The target is an SCP2 domain-containing protein.

Target sequence: MATIEEIKNALNNWAKMLENPEIAEEFEGYNKTMQFIFPDINLNLQLVFKDKTAKVVDGFNDKAEMSLKVNSDLFMGISTGDIDPMEAFMNGELKPKGDLADLEKLEIFMDID

Starting binder sequence: SLRELADELDRFYRENSFEDPLVPAGIWLIVRYVRKRGNGENPEESIRLLRRAKEFFKKHGYEDRELDRILERMIEEYKN

Structure prediction before any mutation:
Amino acid sequence: MATIEEIKNALNNWAKMLENPEIAEEFEGYNKTMQFIFPDINLNLQLVFKDKTAKVVDGFNDKAEMSLKVNSDLFMGISTGDIDPMEAFMNGELKPKGDLADLEKLEIFMDID
Amino acid sequence: SLRELADELDRFYRENSFEDPLVPAGIWLIVRYVRKRGNGENPEESIRLLRRAKEFFKKHGYEDRELDRILERMIEEYKN
């Protein structure tokens, strides 16, 4: 299991990536919420995007445009590049929901490092 | 080639509509996987994952002759 602090640090690092103008441009006009659900540690977090910025917000949002349900250590493995998400997805261990265009935005954070 | 097949799969994904959102997510992940791995170090693992992907779409009630053809050609490319 990953700790709540480790997960929050990972998401805060993603939010900080938008301080890079080249990355921020990919989110011009993007005003949506990506929700992350970690059932193994009973944690719900949001990455709330507003015009080239993002903030980590605690809790569940039933209006989030995108959600990802995944256990904490698998999320960390995917985010560091140690685990390819394809097998986890096919096994039902990674459960995305939302428009694919929103899911593709997640790749910006995963492929940079 | 695997690159050409990934481009075919990407085009298939863009030209079609899907009722179950998990289906296009799976297709996108396959395109991403093949583009990153290419001819890769472990073709048997890639073949196994592509066969699992075929089972995944079937489980979700999605069957399409062109999708099956592209995936089978990818599998054949990894066998070489």

All structures and binding effects here are computed predictions that only experiments could confirm.

## Trial 1

The binder's I30 rests against the target's M86 and M90. Suppose I30F were present: would predicted binding be poorer?

Yes, far poorer, and the starting binder remains the working design. No reliable pose emerges, but a rigid ring may be too bulky beside these methionines.

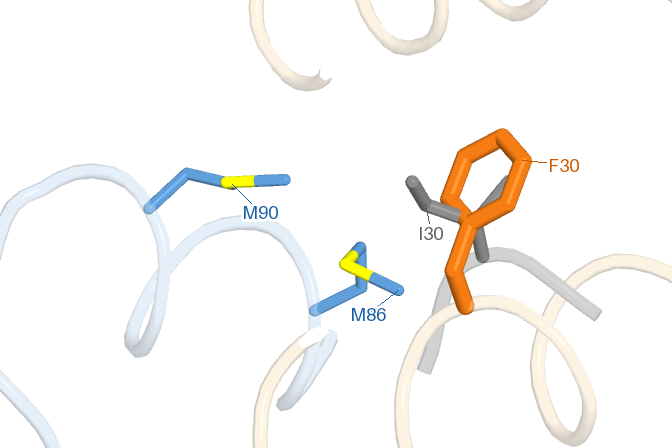
I30F is shown with the old side chain gray, the new one orange, and target M86 and M90 blue. The close-ups each come from a single predicted structure, whose polar contacts are dashed; some don't hold up in repeat predictions, and the text doesn't count them.

## Trial 2

The binder's Y13 touches target L100 and hydrogen-bonds to E104, its Y33 meets target D84 and M86, and its L49 meets target E87. Is Y13F+Y33L+L49M predicted to bind better than the working design, worse, or the same?

Far worse, so the edits are dropped. The binder cannot be placed with confidence, and no single edit can be blamed.

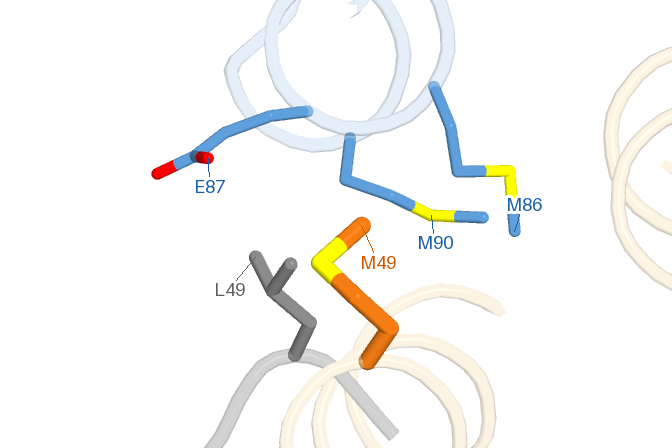
L49M is shown with target M86, E87 and M90.

## Trial 3

The binder's W28 lies across target L100, E104 and E107. Is the W28N variant expected to bind more tightly or more loosely than the working design?

More tightly, and it becomes the working design. N28 hydrogen-bonds to target E107, while binder P21 and P24 replace Y13 against target L100. A small amide may suit this acidic edge, though contacts shift elsewhere too.

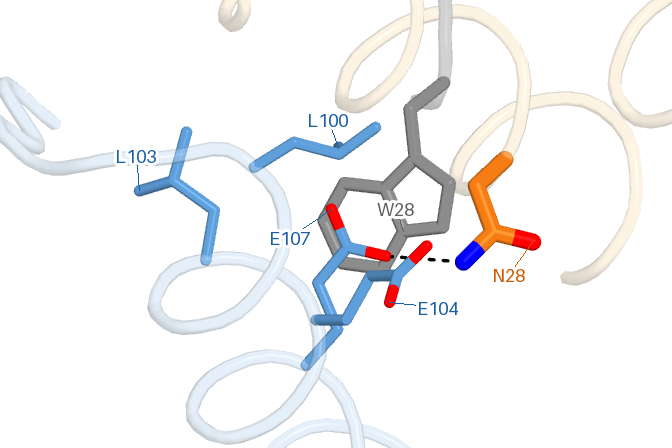
W28N is shown with target L100, L103, E104 and E107.

## Trial 4

Binder N28 hydrogen-bonds to target E107, and I30 touches target M86 and M90. Binder R32 now pairs with target D111, and Y33 covers target D84 and M86. With N28R+I30V+R32N+Y33W, would modelled binding suffer?

Yes, and the working design stays. R28 forms a salt bridge with target E107, N32 hydrogen-bonds to target E107 and D113, and W33 keeps the tyrosine's partners. However, V30 misses target M90 and binder L29 leaves target P85 and E107, so lost packing may outweigh the polar gains.

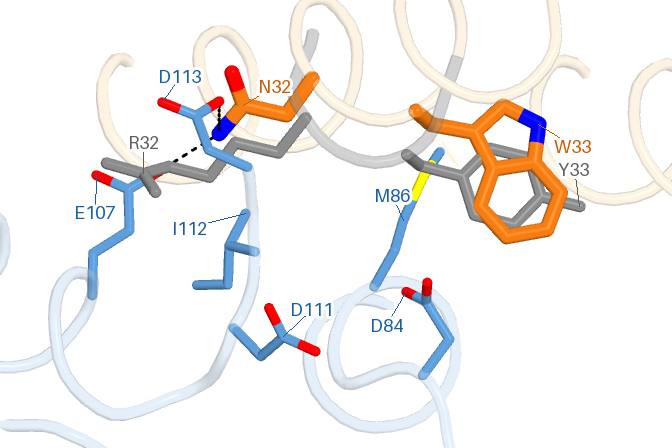
R32N and Y33W appear with target D84, M86, E107 and D111 to D113.

## Trial 5

Again, binder N28 meets target E107, R32 meets target D111, and Y33 meets target D84 and M86. Does N28W+R32Y+Y33H make computed binding better, worse, or the same?

About the same, so it is not kept. W28 spreads over target L100, L103 and E104, Y32 lies on target P85, E107 and M110, and H33 hydrogen-bonds to target D84. Losses elsewhere, including binder I30's contact with target M90, may cancel these gains.

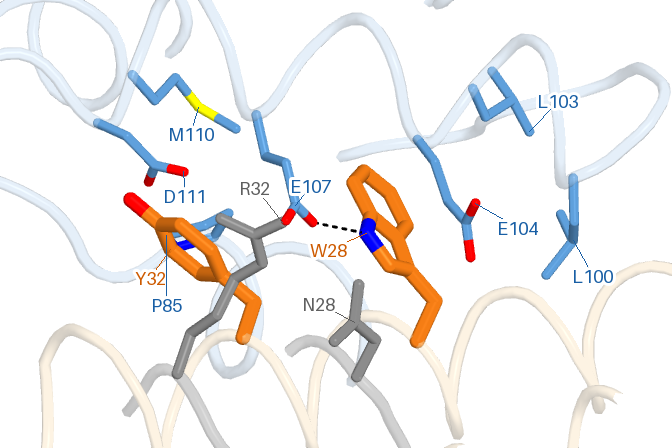
R32Y and N28W appear with target P85, L100, L103, E104, E107 and M110.

## Trial 6

Binder Y13 and N28 hydrogen-bond to target E104 and E107 respectively, and I30 touches target M86 and M90. Does Y13L+N28W+I30T tighten or loosen predicted binding?

It tightens it, and all three edits carry forward. L13 touches target L100, W28 covers target L100, L103, E104 and E107, and T30 retains only target M86. Binder R14 gains a salt bridge to target E104. Since removing tryptophan helps in trial 3, its value may depend on its neighbours.

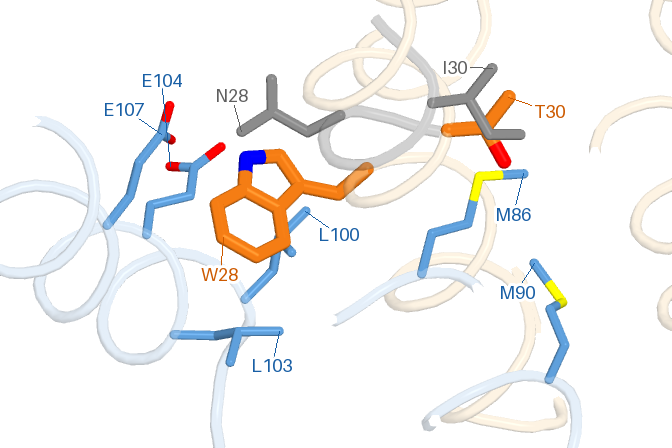
N28W and I30T are drawn with target M86, M90, L100, L103, E104 and E107.

## Trial 7

The binder's A53 sits against target M90. Suppose it carried A53S: would it be a poorer binder in the prediction?

No, about as good as before, and alanine stays. S53 still touches the same methionine, probably because serine is nearly as small.

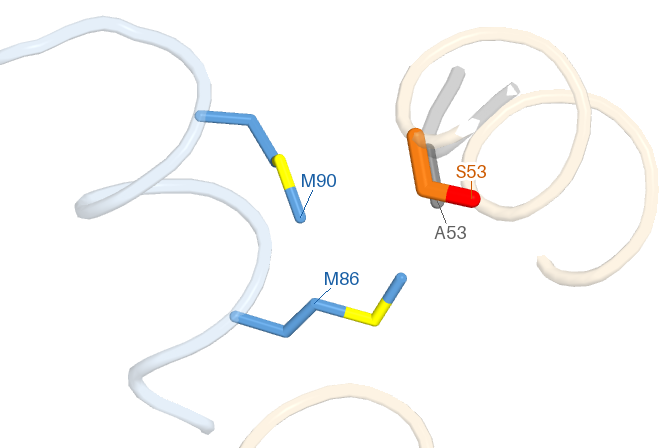
A53S is drawn beside target M86 and M90.

## Trial 8

The binder's A25 touches target F89. Is the A25I variant expected to bind better than the working design, worse, or equally well?

Better, and the edit is kept. I25 holds on to target F89 and also reaches P96 and L103. The larger nonpolar side chain likely fills hydrophobic space that a methyl group leaves empty.

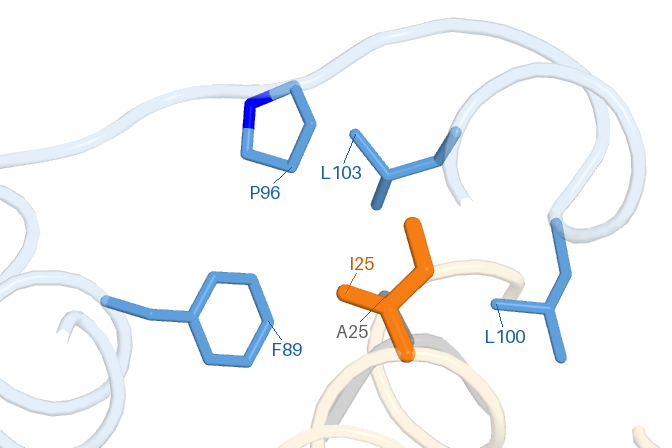
A25I is shown among target F89, P96, L100 and L103.

## Trial 9

Binder P24 grazes target L100, while R32 forms salt bridges with target D84 and E107 and touches P85. Binder A53 meets target M90, and F57 has no lasting target partner. Would P24F+R32K+A53F+F57I give tighter or looser modelled binding?

Much looser, so it is set aside. F24 touches target L100 and E104, K32 turns to target M110 and D111, F53 meets target M86 and M90, and I57 stays unengaged. Binder L13 and W28 lose contacts, suggesting that the added rings disturb the fit.

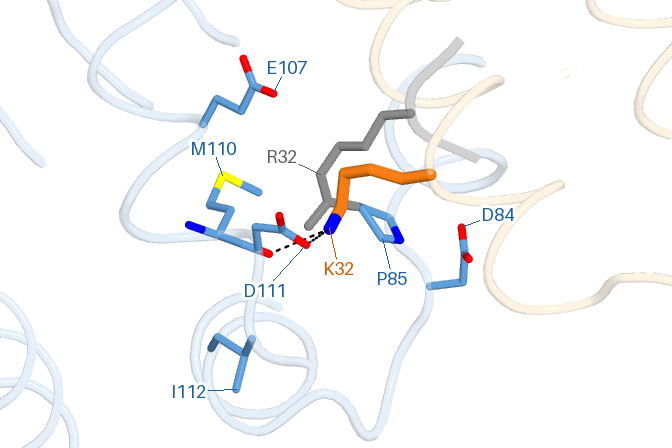
R32K is shown with target D84, P85, E107, M110 and D111.

## Trial 10

Binder L22 touches target F89, Y33 covers target D84 and M86, and F56 lies on target F89 and M90. If L22Q+Y33R+F56N were present, would predicted binding weaken?

Yes, and the edits are dropped. Q22 adds a hydrogen bond to the backbone of target P96 and R33 forms a salt bridge with target D84, but N56 makes no stable contact. Losing the ring over the hydrophobic patch is a plausible cause.

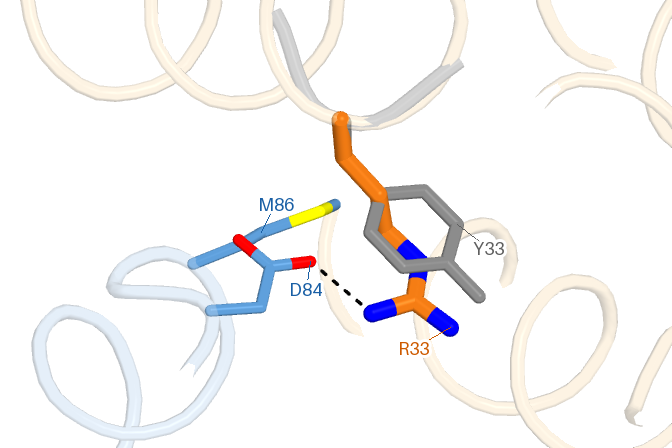
Y33R appears beside target D84 and M86.

## Trial 11

The binder's L22 leans on target F89. With L22M alone, is computed binding better, worse, or the same?

Roughly the same, so leucine remains. M22 leans on the same ring, suggesting that either nonpolar side chain serves here.

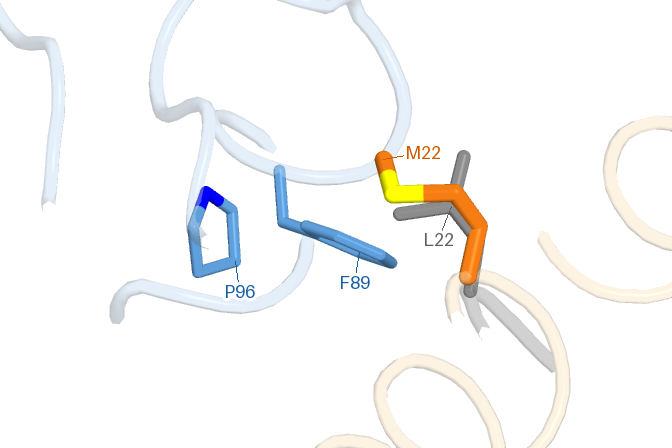
L22M appears beside target F89 and P96.

## Trial 12

Binder Y33 meets target D84 and M86. Binder R52, A53 and F56 all touch target M90, with R52 hydrogen-bonding to its backbone and to target N91, and F56 also meeting target F89. Is Y33A+R52E+A53G+F56L predicted to bind more tightly or more loosely?

Far more loosely, and nothing is kept. There is no dependable pose to interpret. Smaller side chains may remove packing, glycine may destabilize the helix, and E52 may repel target E87.

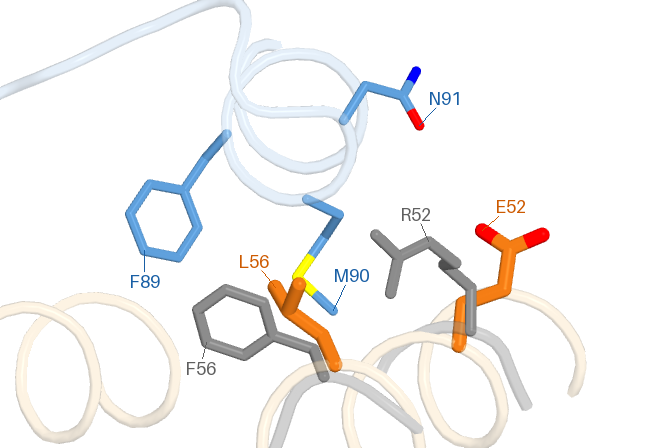
R52E and F56L are drawn with target F89, M90 and N91.

## Trial 13

F56, on the binder's third helix, spans target F89 and M90. Suppose F56I were the only edit: would expected binding be poorer?

Yes, much poorer, so phenylalanine stays. I56 reaches only target M90, and binder I25 also loses target F89. A shorter, branched side chain apparently cannot replace the ring across this patch.

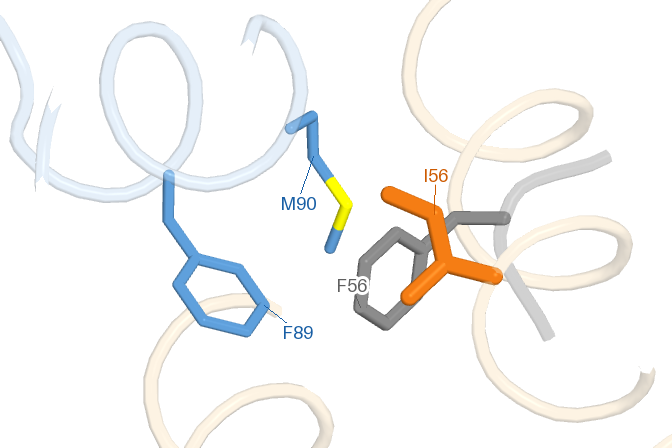
F56I is drawn with target F89 and M90.

## Trial 14

On the same helix, binder L49 touches target M86 and E87. Is L49W better, worse, or the same for predicted binding?

Far worse, and leucine is retained. W49 lies on target M86 and M90, while binder L29, T30 and R32 lose interactions with target P85, M86 and D84 respectively. The large ring may wedge the second helix away.

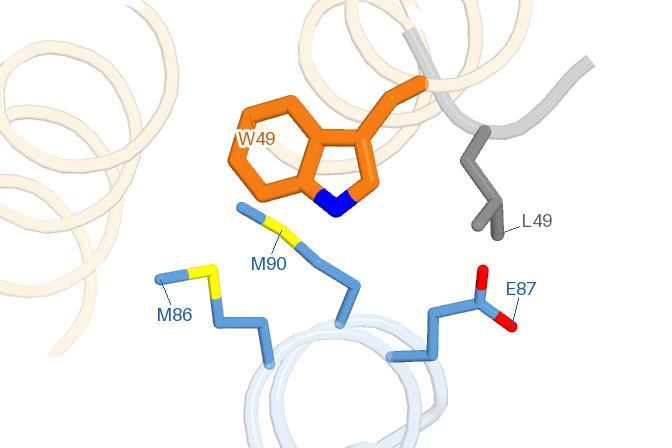
L49W is shown with target M86, E87 and M90.

## Trial 15

Binder R14 pairs with target E104, and R32 engages target D84, P85 and E107. Binder Y33 covers target D84 and M86, and R52 hydrogen-bonds to target M90 and N91. Does R14Y+R32P+Y33N+R52L make modelled binding tighter or looser?

Looser, so the working design stands. Y14 hydrogen-bonds to target E104, P32 shifts to target I112 and D113, N33 keeps only target M86, and L52 touches target E87 and M90. Lost salt bridges and a proline within the second helix could both contribute.

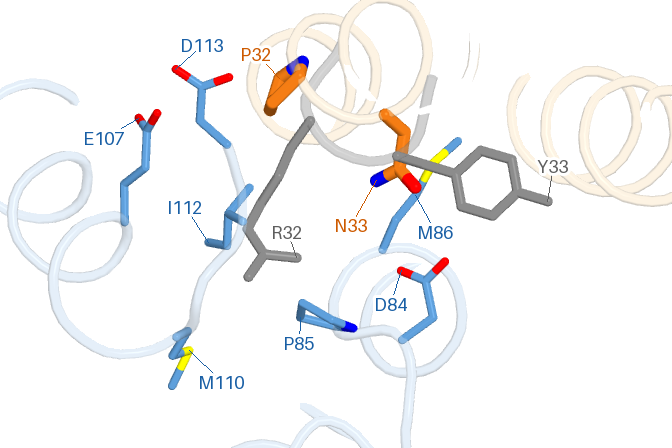
R32P and Y33N are shown with target D84, P85, M86, E107, I112 and D113.

## Trial 16

Binder R32 still engages target D84, P85 and E107, Y33 meets target D84 and M86, and R52 meets target M90 and N91. R37, in a binder loop, has no regular target contact. Suppose R32Y+Y33H+R37N+R52M were present: would computed binding be poorer?

No, better, and all four edits join the working design. Y32 rests on target P85 and E107, H33 hydrogen-bonds to target D84 and touches M86, N37 brushes target D84, and M52 lies on target E87 and M90. Packing may repay the arginines' lost polar bonds, though no edit is tested alone.

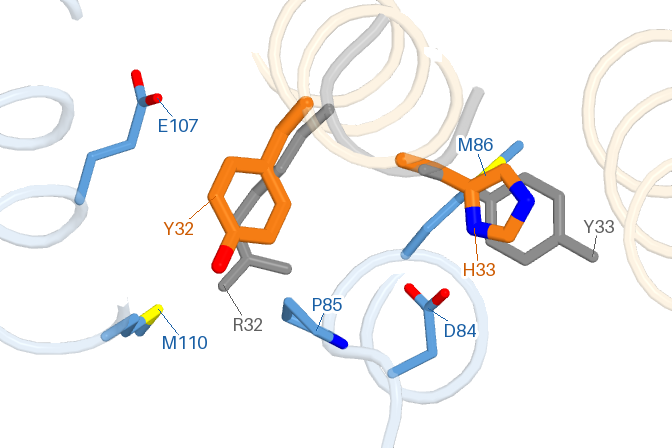
R32Y and Y33H appear with target D84, P85, M86, E107 and M110.

## Trial 17

Binder W28 covers target L100, L103, E104 and E107, and L29 touches target P85, M86 and F89. Binder T30 and A53 meet target M86 and M90 respectively. Is W28H+L29V+T30Y+A53W predicted to bind better, worse, or the same?

Far worse, so it is not adopted. With no trustworthy pose the cause is uncertain, but crowding at binder positions 30 and 53 would agree with trials 1 and 9.

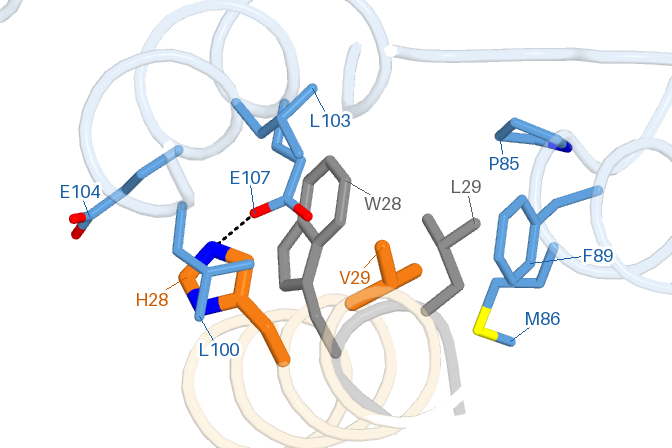
W28H and L29V appear with target P85, M86, F89, L100, L103, E104 and E107.

## What this target wants

The best design overall carries Y13L+A25I+I30T+R32Y+Y33H+R37N+R52M and is predicted to bind far better than the start.

Final sequence: SLRELADELDRFLRENSFEDPLVPIGIWLTVYHVRKNGNGENPEESIRLLRMAKEFFKKHGYEDRELDRILERMIEEYKN

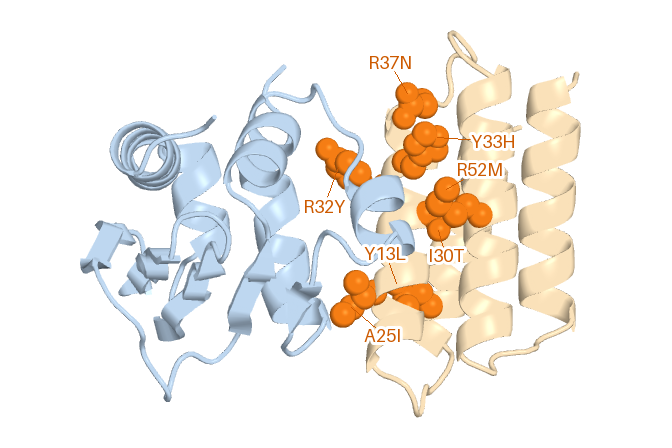
The whole final complex shows the target in pale blue and the binder in pale orange, with side chains that differ from the start as orange spheres.

The predictions favor nonpolar cover for the target's M86, F89, M90, L100 and L103, mostly from the binder's second and third helices. Single edits to the binder support isoleucine over alanine at 25, phenylalanine over isoleucine at 56, and leucine over tryptophan at 49. Position 22 accepts leucine or methionine, and 53 accepts alanine or serine. Binder L29 sits centrally but is never changed alone.

Near the target's acidic D84, E87, E104 and E107, the favored binder combines packing from Y32 and M52, hydrogen bonds from W28 and H33, and salt bridges from R14 and R48. Support for these comes from combined edits or modelled contacts only. Position 28 seems to depend on context, with asparagine favored in the starting binder and tryptophan doing well alongside L13 and T30.

The predictions argue against large rings at binder positions 30 and 49 and against losing the ring at 56. Less certainly, they disfavor bulk at 53, proline at 32, and extra polar bonds gained at the expense of the central hydrophobic packing.